# Substitutions in a helical minibinder against a bacterial SLT domain protein

The starting design was a 64-residue, three-helix minibinder that sat against a mostly helical surface of a bacterial transglycosylase SLT domain-containing protein.

Target: MKSHKKGTLMGNILFKRYLKNTKWVNNSLSKEELQRFRETIGLFQKYSETYDFDWLMVTALAYQESRIDQSKRSHVGAIGVMQLMPSTAADKNVNIASIEEIENNIHAGVKYLRFIINQYYEKEPMNEVNKALFAFASYNAGPARVARLRREAKKMGLDPNVWFRNVEIVAAKRIGRETVQYVSNIYKYYTAYRLIVEEGKLKTEAMKKITDK

Starting design: MSDDDDDFDEDALREAAEEFLSADDDDKEEALERLVDLIIDIDARYNDDAIAFVRRVIEDYLSD

A model of the two together, with the target as the first chain:
Amino acid sequence: MKSHKKGTLMGNILFKRYLKNTKWVNNSLSKEELQRFRETIGLFQKYSETYDFDWLMVTALAYQESRIDQSKRSHVGAIGVMQLMPSTAADKNVNIASIEEIENNIHAGVKYLRFIINQYYEKEPMNEVNKALFAFASYNAGPARVARLRREAKKMGLDPNVWFRNVEIVAAKRIGRETVQYVSNIYKYYTAYRLIVEEGKLKTEAMKKITDK
Amino acid sequence: MSDDDDDFDEDALREAAEEFLSADDDDKEEALERLVDLIIDIDARYNDDAIAFVRRVIEDYLSD
């Protein structure tokens, strides 16, 4: 019997973390659950490539938004894996219909995230990590509100191009802890996923060096 | 060693990374969380540097 551990180490760890708030045991993974997981990761990879994103960033945001559950609906009408408002999906800068379908949901969410970066952050003097952090904050709180927080941070002598311990402080004061926790959680998940992927790559490379044919 | 950077505790990172690498499947998530917590406590400017350091620890671990 073939083990799927070699090709799915990252998937197993992500899958366990995705489901850690449920009574789930490792020996109860079904072929259907693995297939849904694999299909969802493939969609993150597809649209992250299309819109020039690190797919691990998209995965981390999706985990924070929904635990990667397309059936999730918020009280205010946000839909699916990426928790998009229908009005956001209908906006001319996104313009993707039928976001109750998982592929369209992920497509629209990644496209919106790229729009935020291009419109608000691409030309700002901030490093790539901070561009991502501000994009996450904007996805949650709205880009216009984040722009206001950045202007206030600058007036206070904080760095408007740095999220942690700078604009984050203003966000906590003006709009509360939700956006602060949201960005912090995504950064934590993203860091975890990067480490998982690096370990997996290095294990594969190490095995190639040991094994000749 | 590094340039002008002594902002992260290399001994702590190495220890946490080795714990993560040696953990069995049931313990690996907790070990990963401890390692991640150390990295995210560092200034985000050094996130890539910290991950690069941990990558070197992984490479060394797998070579031995």
């Amino acid at each position: 019997m073939k083990s799927h551990k070699k090709g799915t180490l990252m998937g197993n760890i992500l899958f366990k973390r995705y489901l850690k708030n449920t009574k789930w045991v490792n020996n109860s993974l079904s072929k259907e659950e693995l297939q849904r997981f694999r299909e969802t990761i493939g969609l993150f990879q597809k649209y992250s490539e299309t819109y020039d994103f690190d797919w691990l960033m998209v995965t981390a945001l999706a985990y924070q938004e929904s635990r990667i559950d397309q059936s999730k609906r918020s009280h205010v009408g946000a839909i699916g894996v990426m928790q998009l408002m229908p009005s956001t999906a209908a906006d001319k800068n996104v313009n993707i219909a039928s976001i109750e379908e998982i592929e369209n949901n992920i497509h629209a969410g990644v496209k919106y995230l790229r729009f935020i970066i291009n419109q608000y952050y691409e030309k700002e003097p901030m490093n790539e990590v901070n561009k991502a952090l501000f994009a996450f904050a904007s996805y949650n709180a709205g880009p216009a509100r984040v722009a206001r927080l950045r202007r206030e941070a600058k007036k206070m002598g904080l760095d408007p191009n740095v999220w942690f311990r700078n604009v984050e402080i203003v966000a906590a004061k003006r709009i509360g802890r939700e956006t602060v926790q949201y960005v912090s959680n995504i950064y934590k998940y993203y860091t975890a996923y990067r480490l998982i992927v690096e370990e997996g790559k290095l294990k594969t490379e190490a095995m190639k060096k040991i094994t000749d044919k | 060693m590094s340039d002008d950077d002594d902002d992260f505790d290399e001994d702590a990172l190495r220890e946490a990374a080795e714990e993560f690498l040696s953990a069995d499947d049931d313990d690996k998530e907790e070990a990963l969380e401890r390692l991640v917590d150390l990295i995210i406590d560092i200034d985000a400017r050094y996130n890539d540097d910290a991950i690069a350091f941990v990558r070197r620890v992984i490479e060394d671990y797998l070579s031995d």

The binder's second and third helices lay along the target helix running from Tyr187 to Lys203, with binder Leu32, Leu35, Ile39 and Val54 gathered around target Leu195. Salt bridges flanked this hydrophobic cluster, and Ala44, in a binder loop, rested on target Phe164. All structures and binding effects here came from computation, so experiments might show otherwise. Each variant was compared with its parent, the best design up to that point.

## 1. Alanine 44 to proline

Changing alanine 44 to proline gave a predicted loss. Proline kept the contact with target Phe164 and added Tyr187, but the binder shifted and its Asn47 lost a hydrogen bond to target Thr191. Proline restricts the backbone, which may have suited this loop poorly despite the added packing.

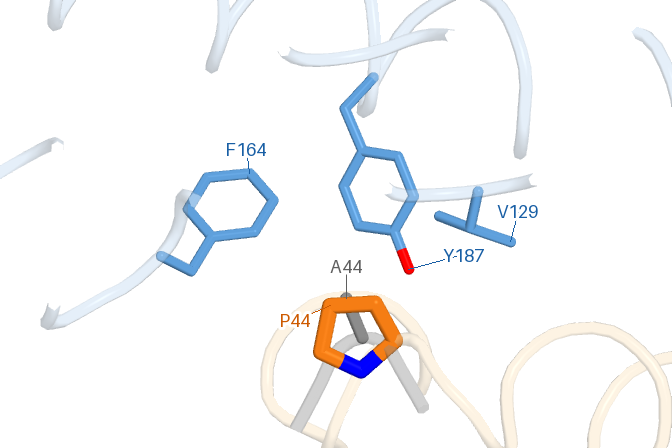
Binder alanine 44 (gray) to proline (orange), with target Val129, Phe164 and Tyr187 in blue. Only one of the repeated predictions is pictured each time, with dashes for its possible hydrogen bonds; the text counts only contacts that most of the models share.

## 2. Leucine 35 to valine

With leucine 35 changed to valine, the design was expected to be a much weaker binder. Both side chains reached target Leu195 from the second helix, so the contacts alone did not explain the drop. Valine is shorter and less favorable in helices, and may have filled the space less snugly.

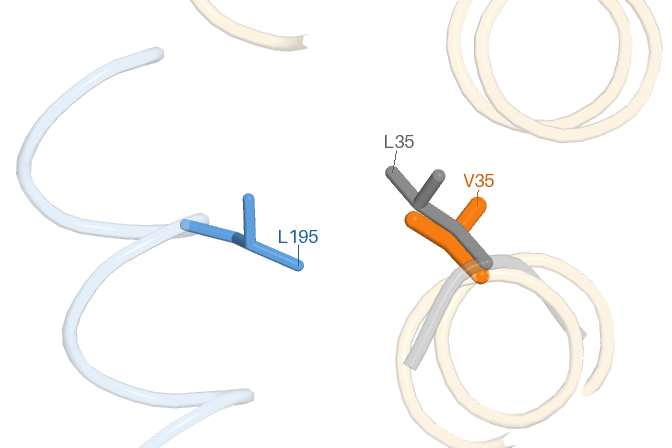
Binder leucine 35 to valine, beside target Leu195.

## 3. Isoleucine 58 to aspartate

A large predicted loss followed the change of isoleucine 58 to aspartate in the third helix. Isoleucine had lain against target Glu199 and Leu202. Aspartate kept only Leu202, and binder Leu62 lost touch with target Lys203. A short, negative side chain was probably a poor match for a leucine and a similarly charged glutamate.

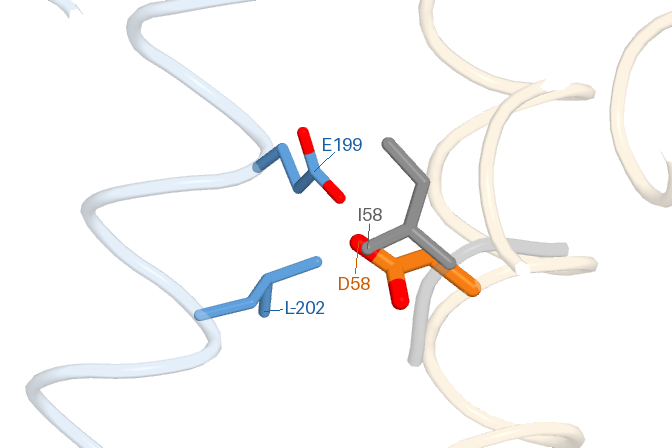
Binder isoleucine 58 to aspartate, with target Glu199 and Leu202.

## 4. Glutamate 33 to histidine and alanine 44 to isoleucine

Together, glutamate 33 to histidine and alanine 44 to isoleucine produced a large predicted loss. Neither residue at binder position 33 made a lasting target contact. Ile44 reached target Val129 and Tyr187 as well as Phe164, while the hydrogen bond from binder Asn47 to target Thr191 disappeared again. Crowding at the loop was plausible, but the two substitutions' effects could not be separated.

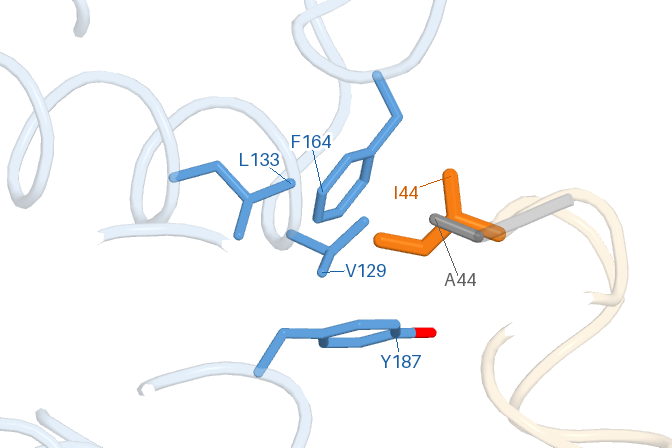
Binder alanine 44 to isoleucine, among target Val129, Leu133, Phe164 and Tyr187.

## 5. Leucine 32 to glutamate

Leucine 32 to glutamate was expected to make a far weaker binder. Leucine had covered target Leu195 and Ile196, whereas glutamate touched only Ile196. The binder moved, and its Asp43 gained a hydrogen bond to target Tyr187 as its Asn47 lost one. Binder Val36 and Ile39 also gave up some packing. The likely cost was placing a charge in the hydrophobic cluster.

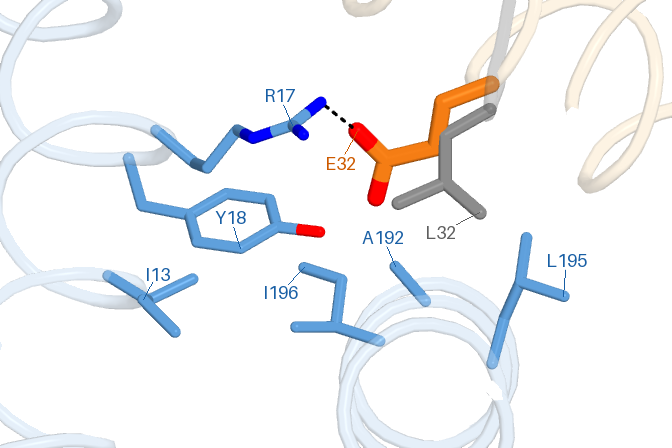
Binder leucine 32 to glutamate, with target residues including Ala192, Leu195 and Ile196.

## 6. Glutamate 59 to aspartate

Shortening glutamate 59 to aspartate brought a large predicted loss. The charge was unchanged, but this third-helix position no longer rested on target Leu202. The binder settled differently, gaining contacts with target Phe15, Leu19 and Lys20, while its Phe20, Leu21 and Lys28 all left target Glu199. Glutamate's extra methylene may have supplied the reach needed to hold the original placement.

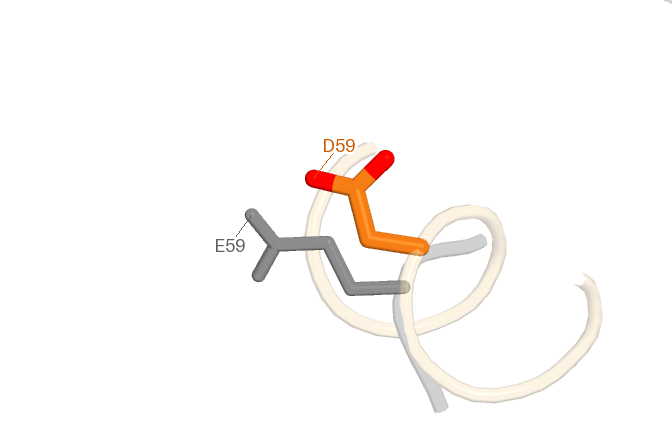
Binder glutamate 59 to aspartate, with the parent overlaid on the new pose and no target residue near enough to draw.

## 7. Glutamate 59 to arginine

Taking glutamate 59 to arginine gave a predicted loss, though a smaller one than aspartate. Arginine preserved the contact with target Leu202, and binder Glu33 picked up target Leu9. This fitted the idea that length mattered here, but the contacts did not show why arginine fell short of glutamate.

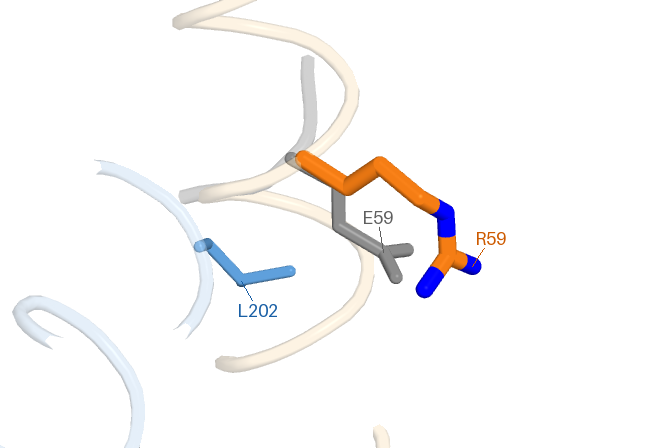
Binder glutamate 59 to arginine, next to target Leu202.

## 8. Alanine 44 to aspartate

The variant changing alanine 44 to aspartate was expected to be a much weaker binder. Aspartate still touched target Phe164, and binder Asn47 once more lost its hydrogen bond to target Thr191. Pressing a carboxylate against an aromatic ring probably stripped away water without offering a polar partner in return.

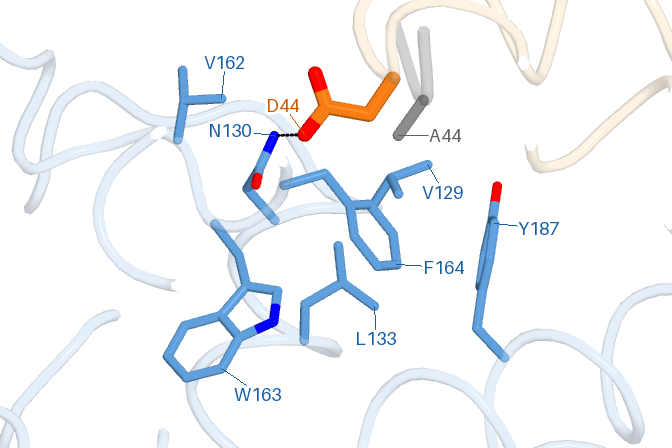
Binder alanine 44 to aspartate, with target residues including Val129, Phe164 and Tyr187.

## 9. Phenylalanine 20 to methionine and alanine 44 to glutamate

Pairing phenylalanine 20 to methionine with alanine 44 to glutamate led to a large predicted loss. In the first helix, Met20 only grazed target Glu199, where phenylalanine had packed. Glu44 left target Phe164 and merely brushed Arg165. The binder shifted, bringing its Tyr46 onto target Phe164 and Tyr187 as its Asn47 came off Tyr187. Either substitution could have been responsible, although the result echoed that of aspartate at position 44.

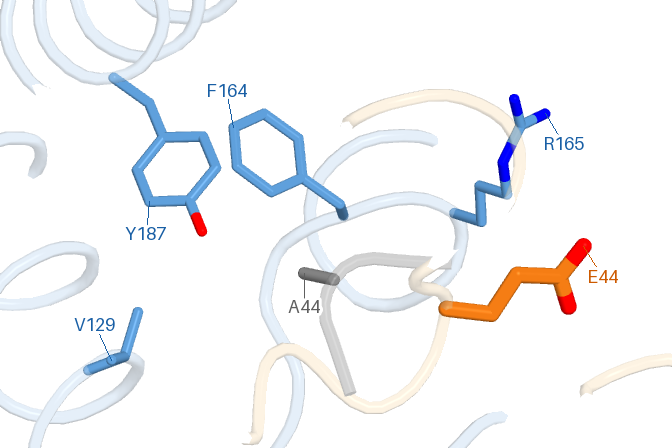
Binder alanine 44 to glutamate, with target Val129, Phe164, Arg165 and Tyr187.

## 10. Phenylalanine 20 to leucine and asparagine 47 to lysine

For phenylalanine 20 to leucine combined with asparagine 47 to lysine, the predicted loss was large. In the parent, Phe20 met target Glu199, and Asn47 hydrogen-bonded to target Tyr187 and Thr191. The variant could not be placed reliably on the target, leaving no new contacts to interpret and no way to divide the blame.

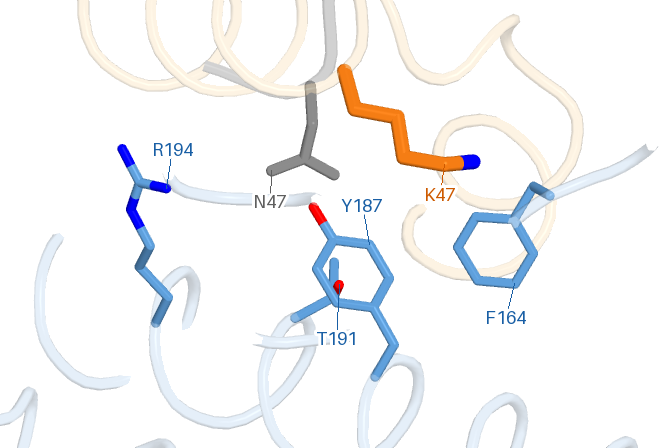
Binder asparagine 47 to lysine, with target Phe164, Tyr187, Thr191 and Arg194.

## 11. Isoleucine 39 to valine and arginine 45 to serine

A far weaker binder was expected from isoleucine 39 to valine together with arginine 45 to serine. Val39 kept target Thr191 but no longer reached Leu195, and Ser45 lacked arginine's faint contact with target Asn127. The binder moved, and its Asn47 lost both hydrogen bonds. Trimming the central cluster may have loosened the fit, though the loop substitution could also have contributed.

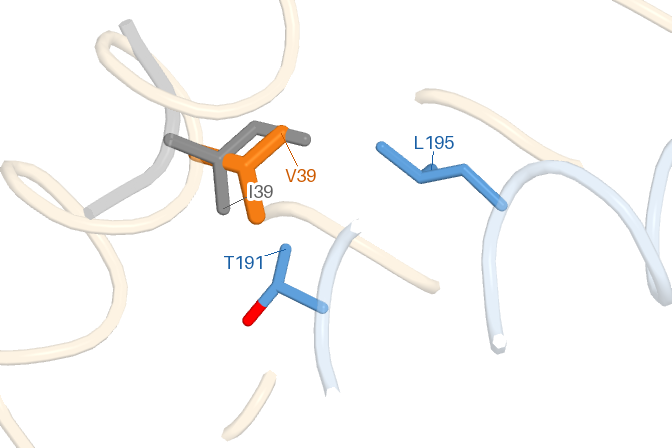
Binder isoleucine 39 to valine, beside target Thr191 and Leu195.

## 12. Leucine 38 to valine and isoleucine 58 to methionine

Leucine 38 to valine and isoleucine 58 to methionine together gave a predicted gain. Binder position 38 had no consistent target contact before or after, and Met58 lay against target Glu199 and Leu202 as isoleucine had. The binder shifted, and its Leu21 left target Glu199.

These contacts did not explain the gain. Flexible methionine may have fitted the surface better, or valine may have adjusted the packing between the binder's helices. Both substitutions were carried forward in the new parent.

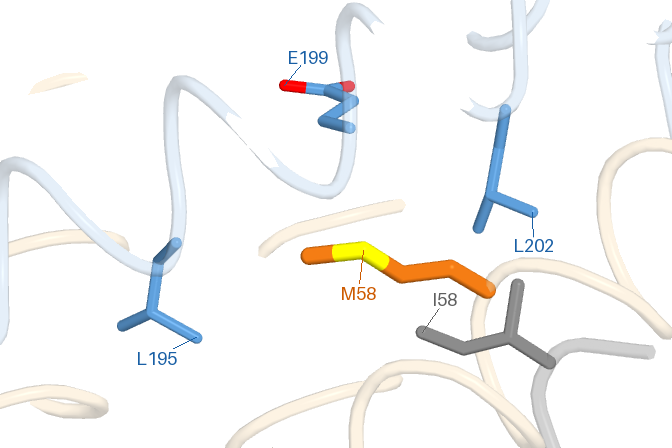
Binder isoleucine 58 to methionine, with target Leu195, Glu199 and Leu202.

## 13. Asparagine 47 to leucine

With asparagine 47 changed to leucine, the design was expected to be a stronger binder. Leucine gave up the hydrogen bonds to target Tyr187 and Thr191, stayed against Tyr187 and added Tyr190. The pose adjusted, and binder Arg45 settled onto target Asn127.

The two aromatic rings apparently suited a hydrophobic partner better than a polar amide. This also suggested that losing Asn47's hydrogen bonds was not the whole explanation for earlier losses. The variant became the parent.

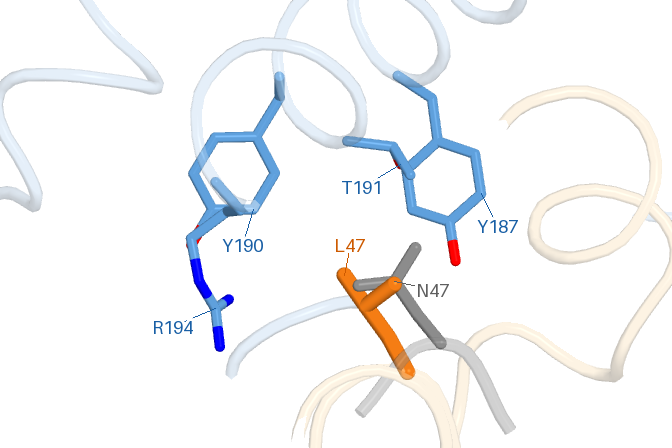
Binder asparagine 47 to leucine, with target Tyr187, Tyr190, Thr191 and Arg194.

## 14. Glutamate 29 to lysine

Switching glutamate 29 to lysine left predicted binding about the same. From the second helix, glutamate had packed against target Lys16 and formed a salt bridge with it, whereas lysine only skimmed target Trp24. That bridge seemingly contributed little, and the parent was kept.

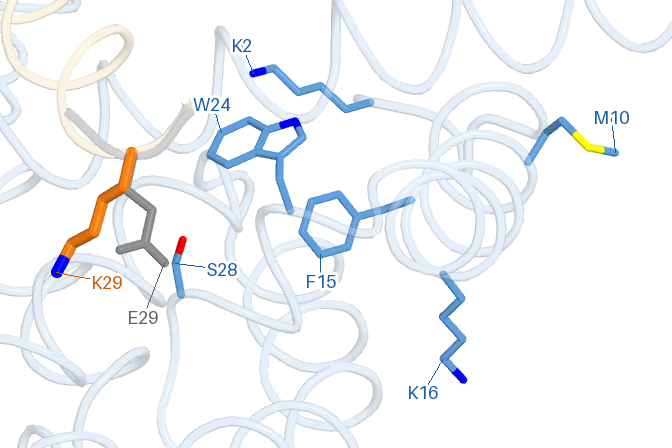
Binder glutamate 29 to lysine, with target residues including Lys16 and Trp24.

## 15. Leucine 32 to phenylalanine

Leucine 32 to phenylalanine made no clear difference to predicted binding. The ring retained target Leu195 and Ile196 and added Trp24 and Ala192. Binder Arg55 gained a salt bridge to target Glu205, while binder Lys28 and Glu29 lost theirs to target Glu199 and Lys16, respectively. These changes may have offset one another, and the parent stayed.

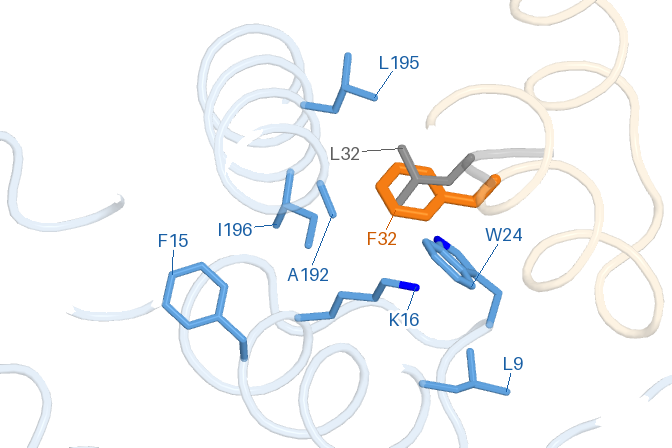
Binder leucine 32 to phenylalanine, with target residues including Trp24, Ala192, Leu195 and Ile196.

## The final design and what the target favored

The best design was variant 13, carrying leucine 38 to valine, asparagine 47 to leucine and isoleucine 58 to methionine. It was expected to be a much stronger binder than the starting design, and its interface was modelled with confidence.

Final design: MSDDDDDFDEDALREAAEEFLSADDDDKEEALERLVDVIIDIDARYLDDAIAFVRRVMEDYLSD

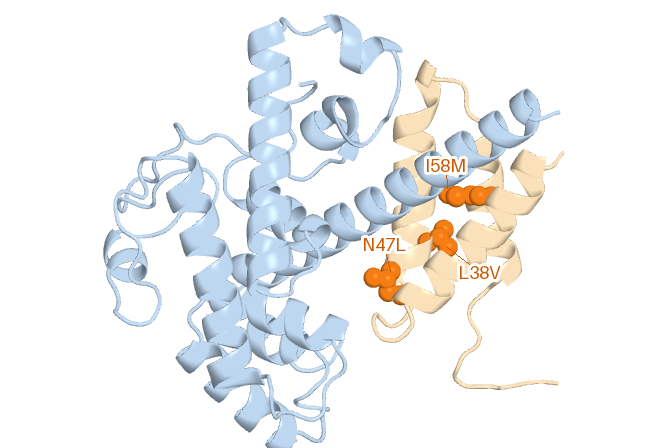
The final complex, with the target pale blue, the binder pale orange and the side chains changed from the start as orange spheres.

The predictions favored full-sized hydrophobic side chains around target Leu195: leucine or phenylalanine at binder position 32, leucine at 35 and probably isoleucine at 39. Toward one end of that target helix, they preferred binder Leu47 against target Tyr187 and Tyr190, with a small alanine at binder position 44 beside target Phe164. Toward the other, target Leu202 was best served by a long glutamate at binder position 59 and a hydrophobic residue at 58, where methionine was tested only alongside Val38.

The changes to avoid in the binder, by these predictions, were acidic residues at 32, 44 or 58, shorter side chains at 35 or 59, arginine at 59, and proline or probably added bulk at 44.